# Mutating a nanobody against Immunity protein 50

The target is Immunity protein 50 from Actinacidiphila, or possibly one domain of it.

Target sequence: MDGSDWLRLMDSSEALARLYTRPPDLASFDLFSVHIDERDTSLTLGFALDSLPERPPREWTEKGLNAFEFFLTFEGISHLRIDGWYGSRADSVTLTTGAPGEIRTEIRGDGFSASWDARRARVLRIRAYLAARHE

Starting nanobody: QVQLVESGGGLVQSGDSLRLSCTASGRTLSDELVGWYRQAPGKRRELVADITDQGLTDYADSVKGRFTISRDNTKDTVYLQMNSLKPEDTAVYYCNAWFIRLMREYWGKGTQVTVSS

Predicted complex (target, then binder):
């Protein structure tokens, strides 16, 4: 298994998977949100792109939508480390199989890193919208 | 506090249909990812179906073609239509919603569906 096949590690992934021929590189998205909820031991990442996915539903293009977002949530978080986080850009976001029944996530960027283990991961909320364009 | 409320469960025979409903107390579901999960005794809770605010759906392989998830925004309700029910569909069915403005997942208390042979 190549590490770029991260969708296989996710629950509720079919709707996102149908938008691509291969799992997209998570570092190609703007990582605009990281949310940690200690009550649920959960962590949620928000990803966005100022373009549509490779194989968008026809309705999105017909409506003139030009941007796309989705969320990944990680449950049963342990071994959470964050070092130097101050921005939303990442150079890499990697999900791999960890210990049995666990998913290891690592994020690296310029001057920061984060990592955690999770018992479960899910693809959440997938939506297209119309964003203002620059140039 | 958000509370999800399921209804429509019951005891039926193999081949029958049921329609489950999910609503939220004090909040709407119209902009949210809503899903149905089920858990049979001694089994892990598994996704049955979910639906995004823009109508994208996902189904477990075991229910494709028999179950349909849908959303009625005029009634602020998400439905699971379960046709051609089988004994292996017997489980407690839970509504699940992810409220993006709260960045938080909520579960209902569940409704029992029992399919006898």
């Amino acid at each position: 298994m190549d590490g770029s096949d991260w969708l296989r590690l996710m629950d509720s992934s079919e709707a996102l998977a149908r938008l691509y021929t291969r799992p997209p590189d998570l570092a190609s998205f703007d990582l605009f949100s990281v949310h940690i909820d200690e009550r649920d031991t959960s962590l949620t990442l928000g990803f966005a792109l100022d373009s549509l996915p490779e194989r968008p539903p026809r309705e999105w293009t017909e409506k003139g939508l030009n941007a796309f977002e989705f969320f990944l949530t990680f449950e049963g978080i342990s071994h959470l480390r964050i070092d130097g986080w101050y921005g939303s850009r990442a150079d890499s976001v990697t999900l791999t199989t960890g210990a049995p029944g666990e998913i290891r996530t690592e994020i690296r960027g310029d001057g920061f890193s984060a990592s955690w283990d999770a018992r479960r991961a899910r693809v959440l909320r997938i939506r297209a919208y119309l964003a203002a364009r620059h140039e | 506090q958000v509370q999800l409320v399921e209804s429509g469960g019951g005891l039926v025979q193999s081949g029958d249909s049921l329609r489950l409903s999910c609503t939220a107390s004090g909040r709407t579901l119209s902009d949210e990812l809503v899903g149905w999960y089920r858990q049979a005794p001694g089994k892990r809770r598994e996704l049955v179906a979910d639906i995004t605010d823009q109508g994208l759906t996902d189904y477990a392989d075991s229910v494709k073609g028999r179950f349909t998830i849908s959303r009625d925004n005029t009634k602020d309700t998400v439905y699971l239509q379960m046709n051609s029910l089988k004994p292996e569909d017997t489980a407690v069915y839970y509504c699940n919603a992810w409220f993006i403005r709260l960045m938080r997942e909520y579960w209902g208390k569940g409704t029992q569906v029992t399919v006898s042979s």

The site centers on target residues Arg122 to Ala128, where arginines mix with hydrophobic side chains. It also takes in the stretch from Asp11 to Leu19 and strand residues His35, Thr44 and Phe71.

All structures here are computed, and each mutation's effect is inferred from a model's assessment of the interface rather than measured. Numbering is sequential along each chain and follows no antibody scheme. Each mutant is built on and compared with the reference, the best design so far.

## Leu56→Gln and Asp58→Ala

Problem: In the binder's CDR2, Leu56 rests against target Ala15, Trp60 and Ile126, while Asp58 touches target Glu14 and hydrogen-bonds to its backbone. What do glutamine and alanine do here?

Solution: The mutant is a poorer predicted binder, and the model cannot place it reliably. Losing hydrophobic packing, the hydrogen bond or both could be responsible.

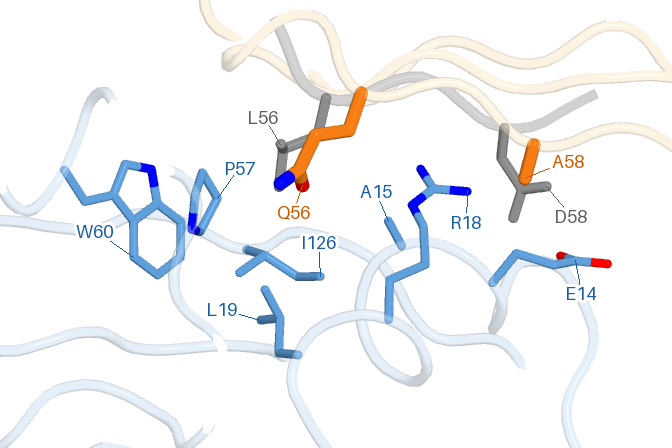
Leu56→Gln and Asp58→Ala, with old side chains gray, new ones orange, and target residues including Glu14, Ala15, Trp60 and Ile126 blue. These views use one predicted model apiece and draw its polar contacts as dashes; the text counts only contacts that most of the models share.

## Ile100→Tyr

Problem: Ile100 in CDR3 lies against target Phe71 and Arg125. How does tyrosine fare?

Solution: This mutation is expected to reduce affinity. The larger ring may be hard to accommodate in the starting interface, though there is no dependable pose to check.

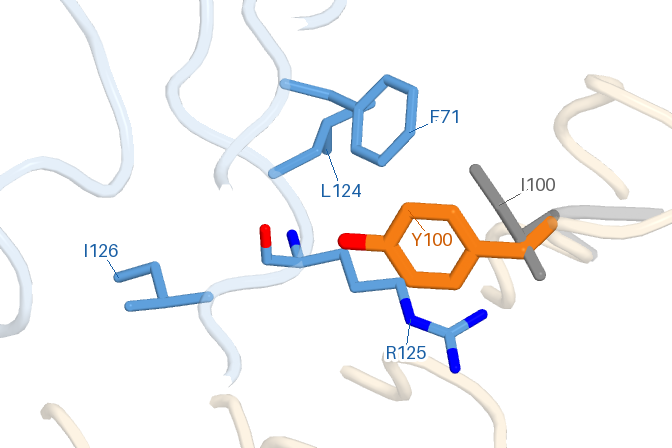
Ile100→Tyr, overlaid on the reference pose near target Phe71 and Arg125.

## Asp53→Gly

Problem: Asp53 in CDR2 forms salt bridges with target Arg125 and Arg127. What happens with glycine?

Solution: A weaker binder is expected. Its placement is uncertain, but glycine cannot pair with either arginine and may also loosen the loop.

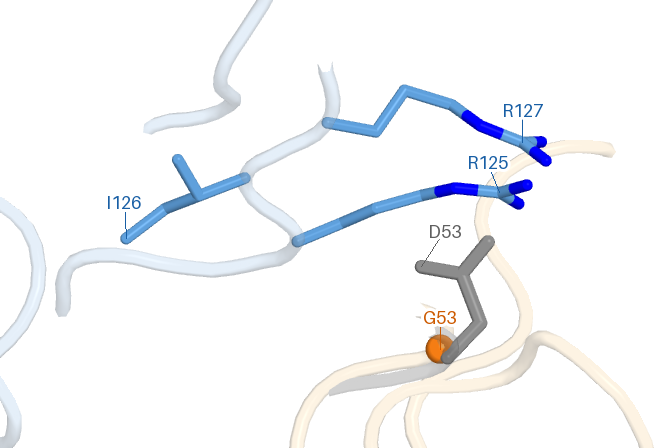
Asp53→Gly, overlaid on the reference pose beside target Arg125 and Arg127.

## Gln54→His

Problem: Gln54 in CDR2 contacts target Arg127 and hydrogen-bonds to the backbone of Ala128. How does histidine compare?

Solution: Histidine makes a poorer predicted binder, with no trustworthy pose. Its ring may fail to reach the backbone as the flexible amide does.

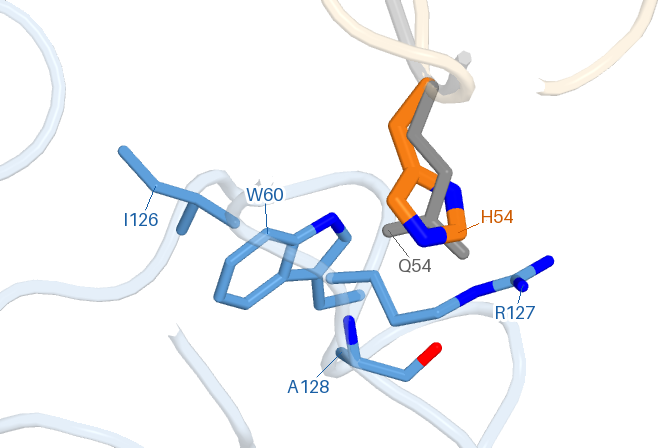
Gln54→His, overlaid on the reference pose near target Arg127 and Ala128.

## Gln54→Glu and Trp98→Tyr

Problem: Binder Gln54, the partner of target Arg127 and Ala128, becomes glutamate. Trp98 in CDR3, which covers target Leu124, becomes tyrosine. What follows?

Solution: The pair is expected to reduce affinity, and the new contacts are unresolved. Glutamate lacks the amide's hydrogen-bond donor and tyrosine offers less surface, so either might contribute.

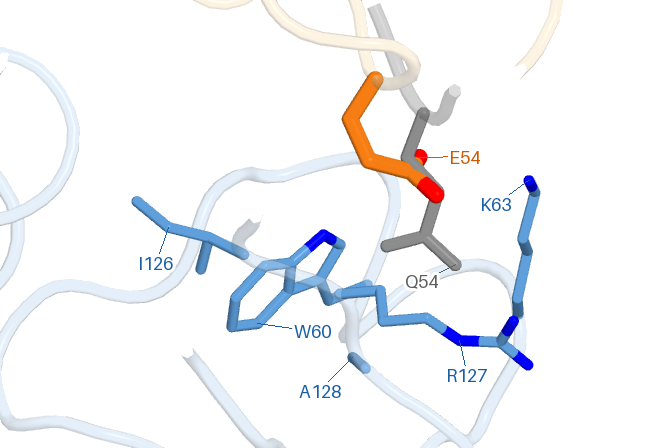
Gln54→Glu, with target Trp60, Lys63, Arg127 and Ala128.

## Gln54→His and Ile100→Leu

Problem: Histidine replaces binder Gln54 beside target Arg127 and Ala128, and leucine replaces binder Ile100 against target Phe71 and Arg125. How does the combination do?

Solution: It is expected to be a weaker binder and has no clear docking position. Histidine alone is already unfavorable, and leucine does not rescue it.

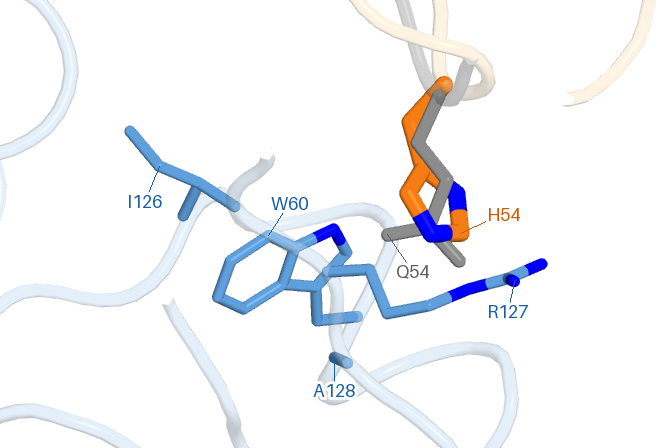
Gln54→His, superimposed on the reference pose by target Trp60, Arg127 and Ala128.

## Thr52→Gly and Arg104→Phe

Problem: Thr52 in CDR2 only grazes target Ile126, and Arg104 in CDR3 sits near the similarly charged target Arg39. What do glycine and phenylalanine bring?

Solution: They give a poorer predicted binder whose contacts cannot be read reliably. Added flexibility at position 52 may outweigh any relief of repulsion, or Arg104 may be useful near the target's Asp40.

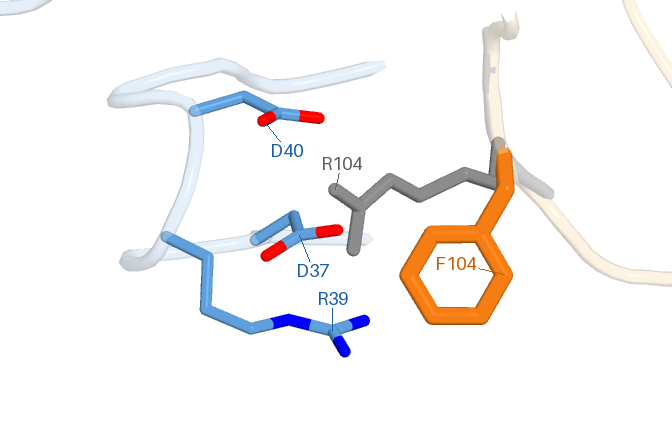
Arg104→Phe, overlaid on the reference pose with target Asp37, Arg39 and Asp40.

## Asp53→Gln and Gln54→Trp

Problem: Binder Asp53 pairs with target Arg125 and Arg127, and its neighbor Gln54 bonds to target Ala128. What if they become glutamine and tryptophan?

Solution: Affinity is expected to fall. No convincing pose emerges, but the lost negative charge and the added bulk are both plausible causes.

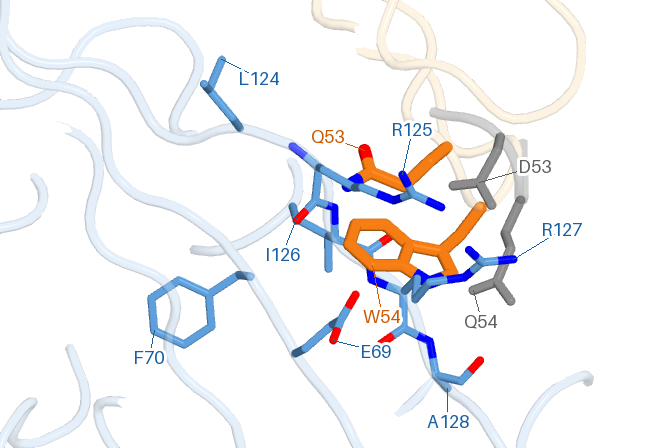
Asp53→Gln and Gln54→Trp, overlaid on the reference pose near target Arg125, Arg127 and Ala128.

## Ile100→Val and Met103→Leu

Problem: In CDR3, Ile100 meets target Phe71 and Arg125, and Met103 meets target His35 and Thr44. How do valine and leucine compare?

Solution: This mutant is a poorer predicted binder. Both replacements stay hydrophobic but have less reach, which may weaken packing, although the modelled complex is too uncertain to confirm it.

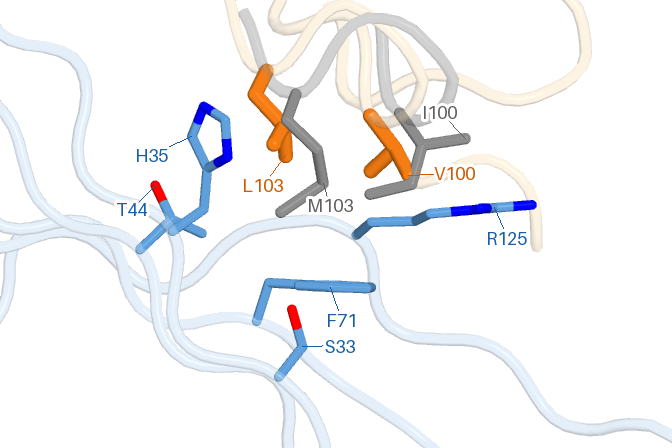
Ile100→Val and Met103→Leu, with target His35, Thr44, Phe71 and Arg125.

## Ile100→Val and Glu105→Leu

Problem: Valine replaces binder Ile100 against target Phe71 and Arg125. Leucine replaces CDR3's Glu105, which forms a salt bridge with target Arg122 but lies near target Glu75. What is the net effect?

Solution: The mutations are expected to reduce affinity, so the starting design remains the reference. Without a reliable pose, contacts cannot explain the loss or assign it to either one.

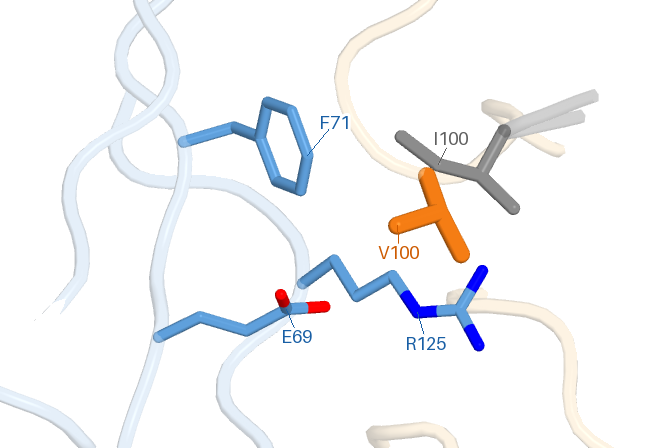
Ile100→Val, overlaid on the reference pose beside target Glu69, Phe71 and Arg125.

## Thr52→Phe and Ile100→Tyr

Problem: Binder Thr52 brushes target Ile126, while binder Ile100 contacts target Phe71 and Arg125. What happens with phenylalanine and tyrosine, respectively?

Solution: The mutant is a far better predicted binder and becomes the reference. Phe52 nestles against target Ala15, Val123, Leu124, Arg125 and Ile126, and Tyr100 leans on target Arg125. Binder Asp58 gains contact with target Ala15, while binder Asp31 loses its backbone hydrogen bond to Arg125.

Since Ile100→Tyr alone is unfavorable, adding Phe52 makes the difference, probably by filling space between two target segments. Whether tyrosine helps once that ring is present is untested.

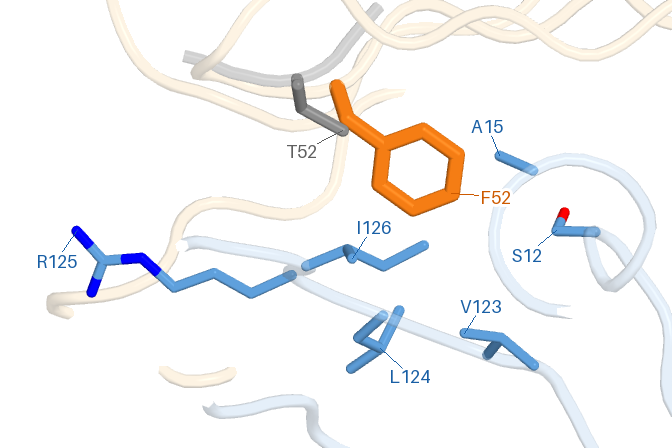
Thr52→Phe, among target Ser12, Ala15 and Val123 through Ile126.

## Glu105→Ile

Problem: Binder Glu105 now forms salt bridges with target Arg120 and Arg122, still close to target Glu75. What does isoleucine do?

Solution: It is expected to enhance affinity and is carried forward. Ile105 makes only glancing contact with Glu75 and Arg122. Binder Tyr37 settles against target Arg122 and loses its bond to Arg120, while binder Asp58 gains a hydrogen bond to target Ser12.

Removing an acid beside Glu75 may be worth more than the salt bridges. The earlier leucine also removes that charge, but comes with Val100 and without Phe52.

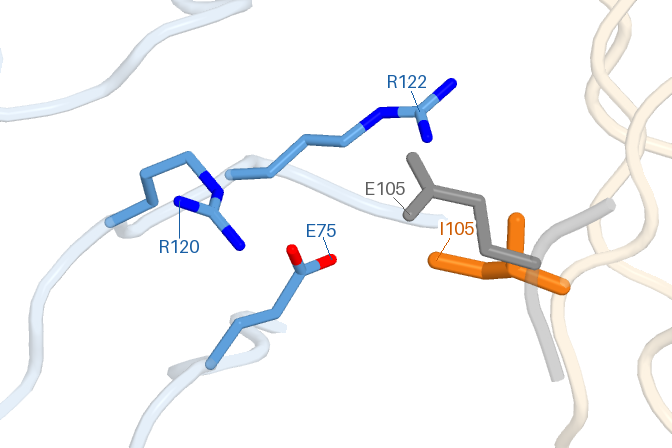
Glu105→Ile, with target Glu75, Arg120 and Arg122.

## Leu33→Gln and Trp98→Phe

Problem: Leu33 in CDR1 touches target Leu124, and binder Trp98 lies against target Phe71, Leu124 and Arg125. How do glutamine and phenylalanine fare?

Solution: A much stronger binder is expected, and both mutations join the reference. Gln33 keeps the Leu124 contact and adds hydrogen bonds to the backbone of target Val123 and Arg125. Phe98 retains Leu124 and Arg125 but leaves Phe71. In the framework, Tyr37 switches its hydrogen bond from target Arg122 to Asp11, and Arg44 bonds to the backbone of target Arg119.

Satisfying exposed backbone groups is a plausible source of the gain, though neither mutation is tested alone.

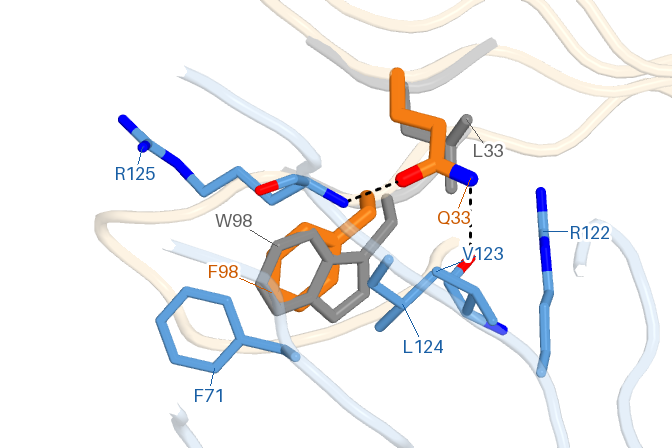
Leu33→Gln and Trp98→Phe, with target Phe71 and Arg122 through Arg125.

## Thr57→Tyr and Met103→Thr

Problem: Thr57 in CDR2 bonds through its backbone to target Arg18, and binder Met103 spans target His35, Thr44 and Phe71. What do tyrosine and threonine change?

Solution: The result is a far poorer predicted binder, and the reference stands. Tyr57 preserves the backbone bond, while Thr103 keeps His35 and Thr44 but misses Phe71. Binder Phe52 also loses target Ser12, and binder Asp58 loses its bond to the backbone of target Ala15. These losses may outweigh new salt bridges elsewhere, but either mutation could be responsible.

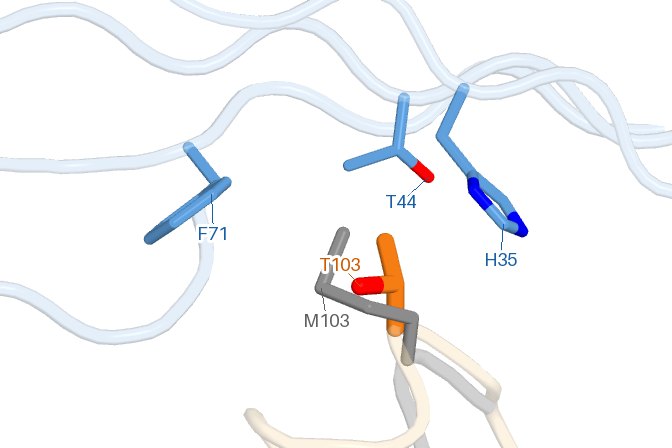
Met103→Thr, beside target His35, Thr44 and Phe71.

## Gln33→Glu and Gln54→Glu

Problem: Binder Gln33 bonds to the target backbone at Val123 and Arg125, and binder Gln54 does so at Ala128. How do two glutamates suit this arginine-rich surface?

Solution: They are expected to reduce affinity sharply, and neither is kept. Glu33 forms a salt bridge with target Arg122, and Glu54 with target Lys63, but their bonds to the target backbone vanish. A carboxylate cannot donate hydrogen bonds, which probably matters more here than complementary charge.

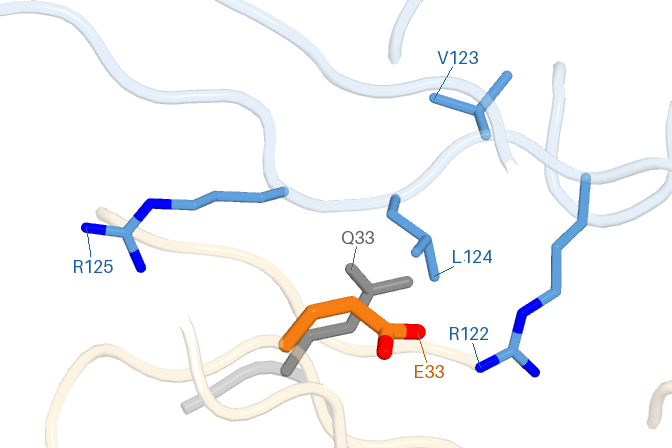
Gln33→Glu, beside target Arg122 through Arg125.

## What this target wants

The best design overall carries Leu33→Gln, Thr52→Phe, Trp98→Phe, Ile100→Tyr and Glu105→Ile. It is a far better predicted binder than the start, with a confidently modelled interface.

Final nanobody: QVQLVESGGGLVQSGDSLRLSCTASGRTLSDEQVGWYRQAPGKRRELVADIFDQGLTDYADSVKGRFTISRDNTKDTVYLQMNSLKPEDTAVYYCNAFFYRLMRIYWGKGTQVTVSS

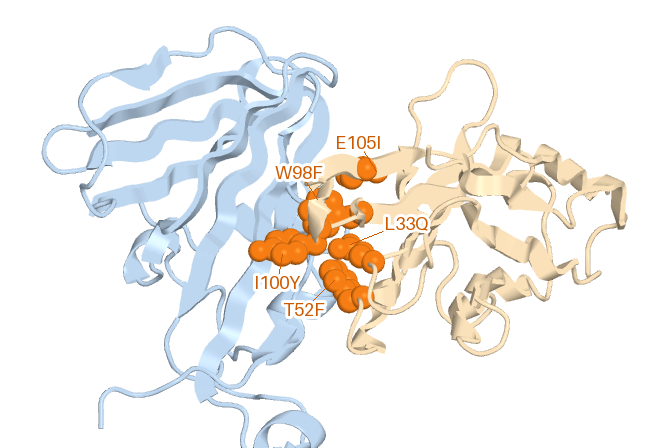
The final complex, with the target pale blue, the binder pale orange and the mutated side chains as orange spheres.

The predictions favor a binder that both covers the target's Val123 to Ala128 stretch and hydrogen-bonds to its backbone. On the binder, that means an aromatic ring at 52, glutamines at 33 and 54, and an acid at 53 facing target Arg127. Binder Phe98, Tyr100 and the long Met103 together cover target Leu124, Arg125 and Phe71, while binder Leu56 and Asp58 hold target Ile126 and the backbone around Glu14. At 105, isoleucine is preferred to glutamate.

The predictions disfavor turning both glutamines into acids, placing a ring at 54 or removing the charge at 53. Mutants that shorten 100 or 103 also fare worse, though always alongside another mutation. On this surface, extra salt bridges alone are a poor guide to predicted affinity.